Designing a nanobody against CopC

The target is the copper resistance protein CopC from Mycolicibacterium: MKPLRWMTAATVMTATAVLTPAIASAHDWVVATTPAENSTGPSPTQVSITYNEAVKNPEIWVIGPDHAEWTTGELKGSGASYSVALRPALIPGEYIVHWHNTSADGDEVHSQWSFTVG

The starting nanobody, numbered sequentially rather than by an antibody scheme: QVQLQESGGGLVQPGGSLRLSCIASGRTSSLRLMGWFRQVPGKERTFVSGIVLITGYTYYVNSVKGRFTISRDRAKNTVYLQMNSLKPEDTAVYYCAATKLRSEDYYWGQGTQVTVSS

Here is the predicted structure of the unmutated complex.
């Protein structure tokens, strides 16, 4: 079963028809990110996210290992997919990409992912 | 157009606790980040802790992790810093700071003195 294998942490879980199973975390709202979550790699020029549905009022920003914002310029994209540029010359360390939006149902949704510039 | 007022500083023995408060007033709806910096005479202000106002995500400099806890009360436009297990090296003027995303401008309070001495 694809969902059970995808949810390794949820093996403890619920096998019932619960509307909010153990996978109702922020990861369930997100189809893809760049950089990938928990990856280590060269300095990117932007970050991007694709949500599982079209969203309203998206915001994305990036805080670096110096605890300063590294996002610059306007958010780009529409529907379910968005990106935003980063300032040049990223210092090595962990970056946290924060996001929030309004879902199609009108709910405010937020979470974060991280990547490392190594 | 945003004013920050700190309170809660004072003199405490090593191992003691203090709780700092920072109330934001004015045009606060655009603020996204708030936190605390500290300054020892003759040195630059340094980051202590921060909180993302919408999400509640927290940041700490390593020297205070496990001892300090930042929190917010969104209804009161207030951020708190609970400082436990205080050490003489925590002695400083503590400044509340706030900013909008994509802004080089920080708003600052007047500072509150914290002194840890026997």
């Amino acid at each position: 079963m694809k969902p059970l294998r995808w949810m390794t942490a949820a093996t403890v879980m619920t096998a019932t028809a619960v509307l909010t199973p153990a996978i109702a975390s922020a990861h369930d709202w997100v189809v893809a990110t760049t950089p990938a979550e928990n990856s280590t790699g060269p300095s990117p020029t932007q970050v991007s996210i694709t949500y599982n549905e079209a969203v309203k009022n998206p915001e994305i920003w990036v805080i670096g290992p110096d605890h300063a914002e590294w996002t610059t310029g306007e958010l780009k994209g529409s529907g379910a997919s968005y990106s935003v540029a980063l300032r040049p010359a990223l210092i090595p360390g962990e970056y946290i990409v924060h996001w929030h939006n309004t879902s199609a149902d009108g709910d405010e949704v937020h979470s974060q992912w991280s990547f490392t510039v190594g | 157009q945003v004013q920050l007022q700190e309170s809660g500083g004072g003199l405490v023995q090593p191992g003691g606790s203090l709780r700092l408060s920072c109330i934001a007033s004015g045009r606060t709806s655009s603020l996204r980040l708030m936190g605390w910096f500290r300054q020892v005479p003759g040195k630059e202000r340094t980051f202590v802790s921060g909180i993302v106002l919408i999400t509640g995500y927290t940041y700490y400099v390593n020297s205070v992790k496990g001892r300090f806890t930042i929190s917010r009360d969104r209804a009161k436009n207030t951020v708190y810093l609970q400082m436990n297990s205080l050490k003489p090296e925590d002695t400083a003027v503590y400044y509340c700071a706030a900013t909008k995303l994509r802004s080089e401008d920080y708003y600052w309070g007047q500072g509150t003195q914290v002194t840890v001495s026997s």

All structures and outcomes here were computed, so they reflect predictions rather than measured affinities.

Trial 1. The starting design, the first template, received R32N in CDR1 and T55S in CDR2. Arg32 had formed a salt bridge with target Glu59, and Thr55 had rested on target His110. After these changes, the binder was predicted to bind tighter, and the variant became the template. The pose shifted: Asn32 packed against and hydrogen-bonded to target Trp61, Ser55 stayed on His110, and binder Arg102 took over the salt bridge. The shorter side chains may have allowed a better seating, though neither change was tested alone.

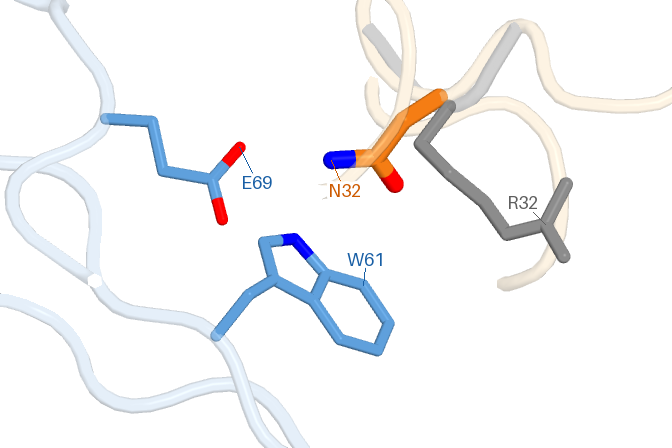
R32N near target Trp61 and Glu69, with the old binder laid onto the new pose, the old side chain gray, the new one orange and target residues blue. Throughout, dashed lines are the polar contacts of just the one model drawn; only those that persist from model to model count as bonds in the text.

Trial 2. Y106E replaced a CDR3 tyrosine that hydrogen-bonded to the backbone of target His67. Predicted binding went down sharply, and the template was kept. Glu106 found no steady partner. Besides losing the bond, it brought a negative charge toward a target loop containing Asp66 and Glu69, which probably repelled it.

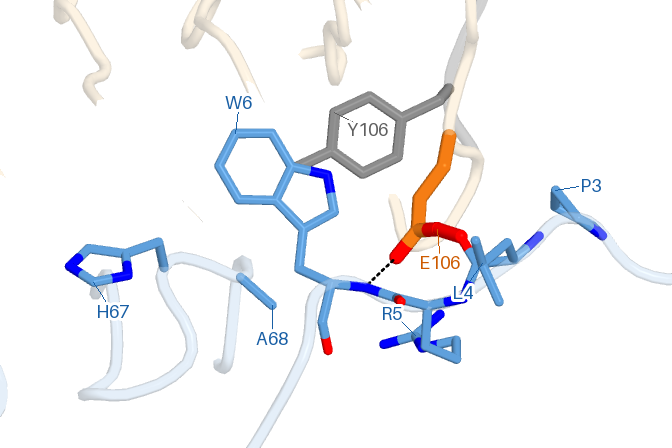
Y106E with target His67, Ala68 and the stretch from Pro3 to Trp6.

Trial 3. V52G and Y59P both fell in CDR2. Val52 had packed against target Trp61, while Tyr59 had contacted target Ile63, His67, Ile96 and His98, hydrogen-bonding to the last. The predicted interaction with the target suffered badly, and the variant was dropped. It could not be placed reliably on the target. Both changes removed packing surface, and either glycine's flexibility or proline's constrained backbone could have disturbed the binder's fold.

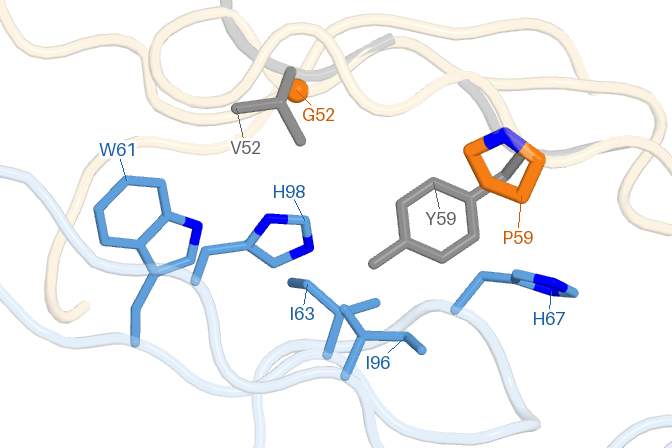
V52G and Y59P laid onto the template's pose, with target Trp61, Ile63, His67, Ile96 and His98.

Trial 4. Y106I put a branched hydrocarbon in place of the tyrosine bonded to the backbone of target His67. After this change, the binder was expected to bind more loosely, so the template stood. Ile106 made no lasting contact, and a new one between binder Ile54 and target Glu108 did not compensate. The loss was smaller than with glutamate, suggesting that a missing hydrogen bond was costly and a negative charge added to the cost.

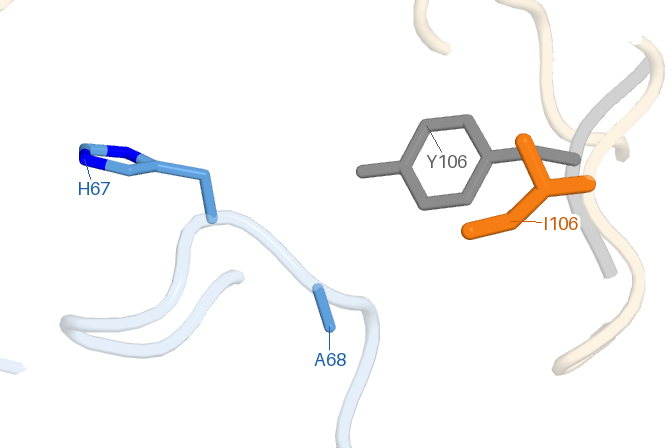
Y106I beside target His67 and Ala68.

Trial 5. E104P and Y106K were made together in CDR3. Glu104 had formed a salt bridge with target Arg87, and Tyr106 had bonded to the backbone of target His67. Computed binding went up, and both changes entered the template. Pro104 packed against Arg87, while Lys106 hydrogen-bonded to the backbone of target Asp66. Binder Leu33 and Val52 gained contacts with target Ile63 and His98 respectively, and binder Asn32 moved its hydrogen bond to target Glu69. Proline may have stiffened CDR3, and the added positive charge plausibly suited the acidic target loop, but their contributions could not be separated.

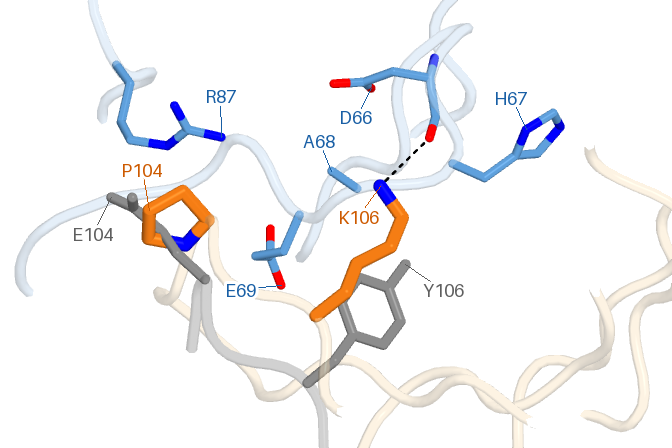
E104P and Y106K with target Asp66, His67, Ala68, Glu69 and Arg87.

Trial 6. L33V in CDR1 was paired with Y57L in CDR2. Leu33 had touched target Ile63, and Tyr57 had lain across target Ile96, His98 and Gln112. The modelled interaction suffered heavily, and neither change was kept. No dependable binding arrangement emerged. Valine may have been too short to reach Ile63, and leucine may have been a poor substitute for a flat ring against the target's strands.

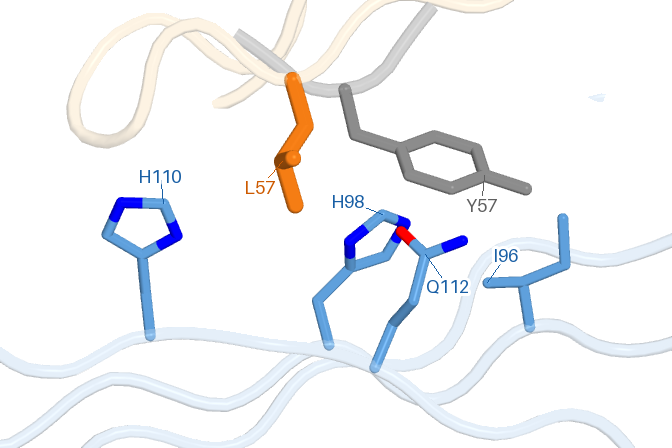
Y57L with target Ile96, His98, His110 and Gln112.

Trial 7. I54V and Y57M altered two CDR2 residues. Ile54 had packed against target Trp61 and His100, and Tyr57 against target Ile96, His98 and Gln112. After these changes, the binder was predicted to bind far more loosely, leaving the template in place. Its position on the target was again uncertain. Both variants lacking Tyr57 had now fared badly, which suggested that the ring mattered, although each carried a second change that could have been responsible.

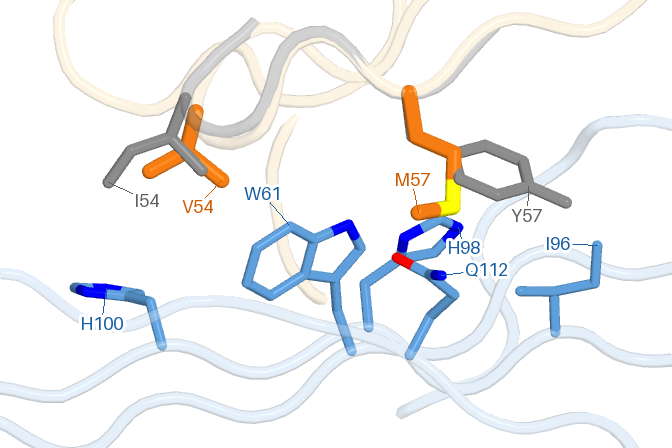
I54V and Y57M laid onto the template's pose, with target Trp61, Ile96, His98, His100 and Gln112.

Trial 8. N32M replaced the CDR1 asparagine that touched target Trp61 and hydrogen-bonded to target Glu69. Predicted binding stayed about level, and Asn32 was retained. Met32 kept the packing but lost the bond, while binder Ile54 and Thr99 picked up contacts with target Glu108 and Glu69 respectively. The hydrogen bond therefore appeared dispensable.

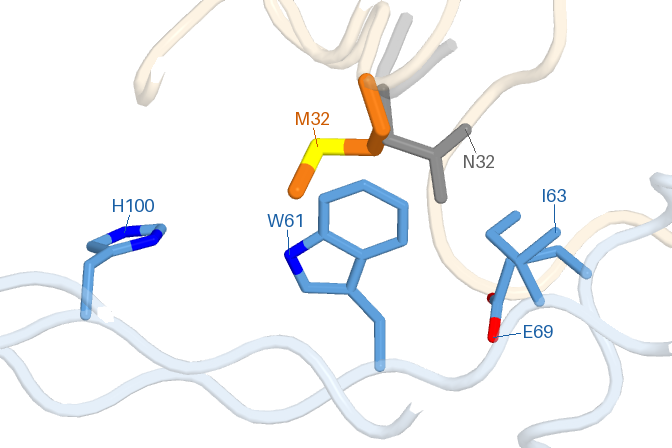
N32M among target Trp61, Ile63, Glu69 and His100.

Trial 9. L101K and R102F changed neighbours in CDR3. Leu101 had packed against target Glu59 and Trp61. Arg102 had formed a salt bridge with Glu59, hydrogen-bonded to target Thr71 and the backbones of target Ile60 and Gly73, and lain along Thr71 and Thr72; its own backbone had bonded to target Glu69. The computed interaction suffered greatly, and the variant was set aside. Lys101 paired with Glu59 but left Trp61, and Phe102 merely rested on Thr71. A replacement salt bridge apparently could not make up for arginine's hydrogen bonds, which a phenyl ring cannot supply.

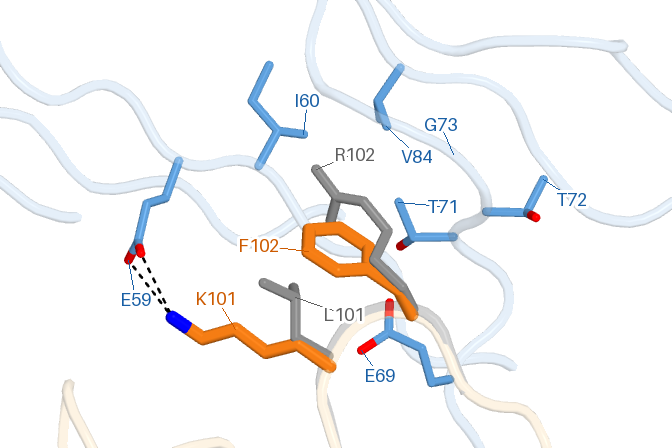
L101K and R102F with target Glu59, Ile60, Glu69, Thr71, Thr72 and Gly73.

Trial 10. L101T and S103A made two CDR3 side chains smaller. Leu101 had contacted target Glu59 and Trp61, whereas Ser103 had only grazed target Glu69. After these changes, the binder was expected to bind much as before, and the template was unchanged. Thr101 only brushed the surface, Ala103 remained marginal, and binder Asn32 lost its bond to Glu69. Neither position seemed to contribute much, which pointed toward Arg102 as the main loss in trial 9.

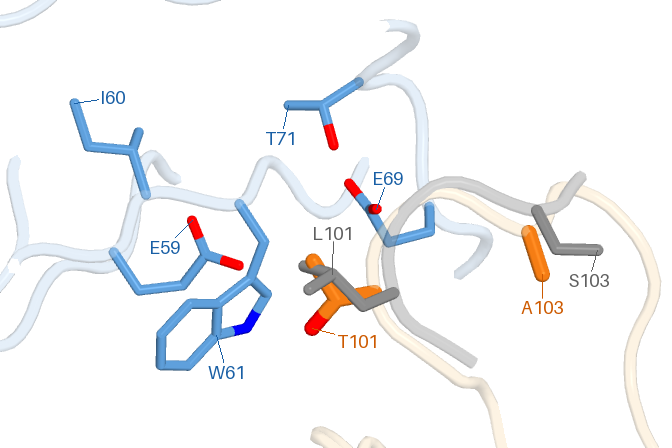
L101T and S103A with target Glu59, Ile60, Trp61, Glu69 and Thr71.

Trial 11. R102H changed only the arginine that linked CDR3 to target Glu59, Ile60, Glu69 and Thr71 through Gly73. Modelled binding went down, and Arg102 was kept. His102 preserved the backbone-mediated bonds with Ile60 and Glu69 and the packing on Thr71, but lost the salt bridge and the bonds to Thr71 and Gly73. Binder Pro104 also left target Arg87. Shorter and usually uncharged, histidine seemed able to do only part of arginine's job.

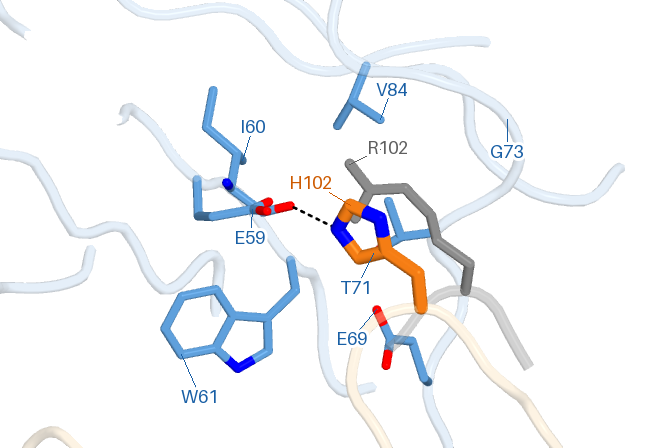
R102H with target Glu59, Ile60, Trp61, Glu69, Thr71 and Gly73.

Trial 12. S55D in CDR2 accompanied P104A in CDR3. Ser55 had touched target His110, and Pro104 had rested against target Arg87. The predicted interaction suffered severely, and both changes were discarded. Asp55 kept His110 and added hydrogen bonds to target His98 and Gln112, while Ala104 made only glancing contact. Binder Leu101 lost target Glu59, and binder Asn32 and Arg102 lost bonds to target Glu69 and Thr71 respectively. A looser CDR3 or the cost of stripping water from aspartate may have outweighed the new bonds.

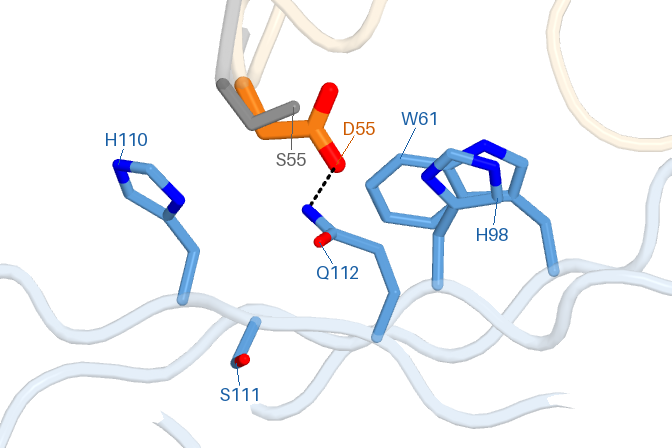
S55D with target Trp61, His98, His110, Ser111 and Gln112.

Trial 13. L101I exchanged the CDR3 leucine lying against target Glu59 and Trp61 for its isomer. After this change, the binder was predicted to bind about as before, so Leu101 stayed. Ile101 held Trp61 but not Glu59; binder Leu33 gained target His67, and binder Asn32 lost its bond to target Glu69. As in trial 10, the exact shape at position 101 appeared to matter little.

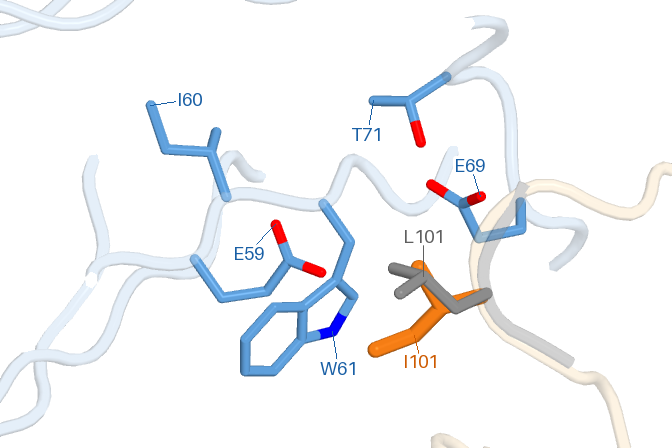
L101I with target Glu59, Ile60, Trp61, Glu69 and Thr71.

Trial 14. L33Y placed an aromatic ring in CDR1 where leucine had touched target Ile63. Predicted binding went up, and this variant became the template. Tyr33 kept Ile63 and also reached target His67, packing against it and forming a hydrogen bond. Its greater reach and hydroxyl group likely suited this meeting of a hydrophobic strand residue and a polar loop residue. The gain came even though binder Asn32 lost its bond to target Glu69.

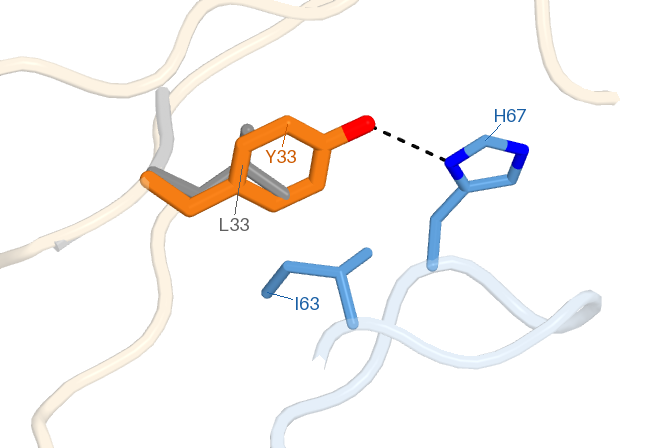
L33Y beside target Ile63 and His67.

Trial 15. R102L was combined with K106Y, which restored the starting tyrosine. Arg102 had held its polar network around target Glu59, Ile60 and Thr71, while Lys106 had bonded to the backbone of target Asp66 and touched target Ala68. The computed interaction suffered markedly, a large loss that left the template as it was. Leu102 retained only packing on Thr71, and Tyr106 returned to target His67. Since tyrosine had served at 106 in earlier templates, losing arginine was probably the larger cost, although both changes removed positive charge.

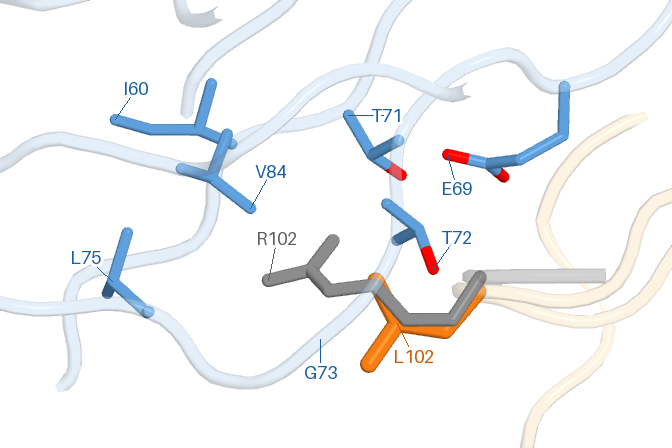
R102L with target Ile60, Glu69, Thr71, Thr72, Gly73, Leu75 and Val84.

Trial 16. V52T and Y59H were made in CDR2. Val52 had packed against target Trp61 and His98, and Tyr59 had spanned target Ile63, His67, Ile96 and His98, with a hydrogen bond to His98. After these changes, the binder was expected to bind more loosely, and they were not adopted. Thr52 kept valine's contacts, but His59 touched only Ile96, which binder Tyr57 no longer reached. The smaller ring at 59 was the likelier cause, though threonine's polarity may have contributed.

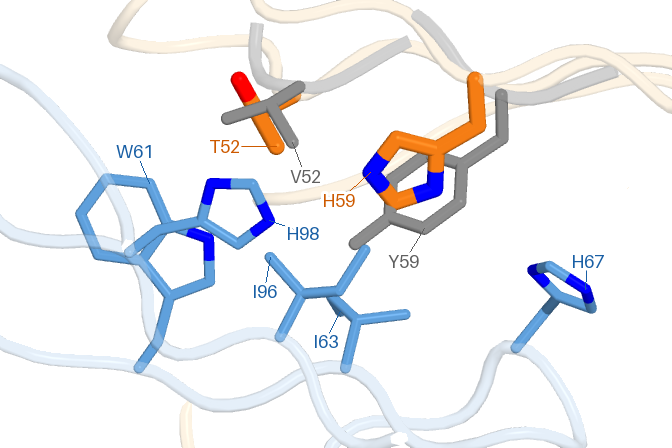
V52T and Y59H with target Trp61, Ile63, His67, Ile96 and His98.

The best design overall was the template from trial 14, carrying R32N, L33Y, T55S, E104P and Y106K. It had a confidently modelled interface and was predicted to bind far better than the starting nanobody.

Its sequence: QVQLQESGGGLVQPGGSLRLSCIASGRTSSLNYMGWFRQVPGKERTFVSGIVLISGYTYYVNSVKGRFTISRDRAKNTVYLQMNSLKPEDTAVYYCAATKLRSPDKYWGQGTQVTVSS

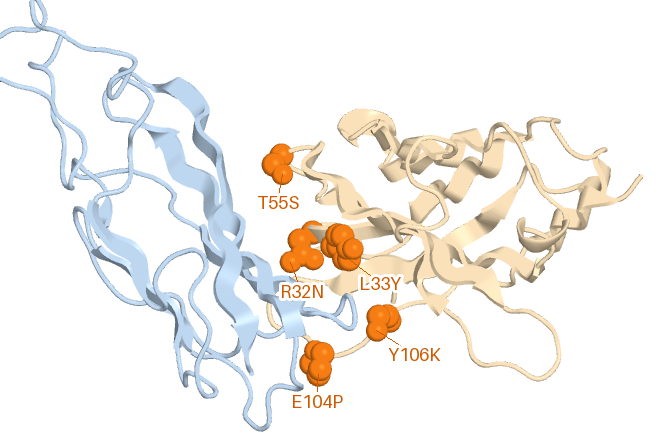
The final complex, with the target pale blue, the binder pale orange and the side chains that differ from the start shown as orange spheres.

Against CopC, the predictions favored a binder that covered the target's strands with aromatic and hydrophobic side chains. Binder Tyr57 and Tyr59 lay over target Ile96 and His98, while binder Val52 and Ile54 packed against target Trp61; these four were only changed in pairs, so their individual importance remained an inference. Tyrosine at binder position 33 was favored for reaching both target Ile63 and His67, the latter also touched by framework Phe47. A small, neutral serine at binder position 55 sat against target His110.

Along the target's acidic edge, the predictions favored positive hydrogen-bond donors in CDR3. Foremost was binder Arg102, joining target Glu59 to nearby backbone groups. Binder Lys106 at target Asp66 was favored in combination with binder Pro104 against target Arg87. Binder positions 32, 101 and 103 tolerated some variation.

The predictions argued against replacing Arg102, giving up the CDR2 tyrosines, putting an acidic or purely aliphatic side chain at 106, or combining aspartate at 55 with the loss of Pro104. New hydrogen bonds or salt bridges did not help when established contacts were lost along the way.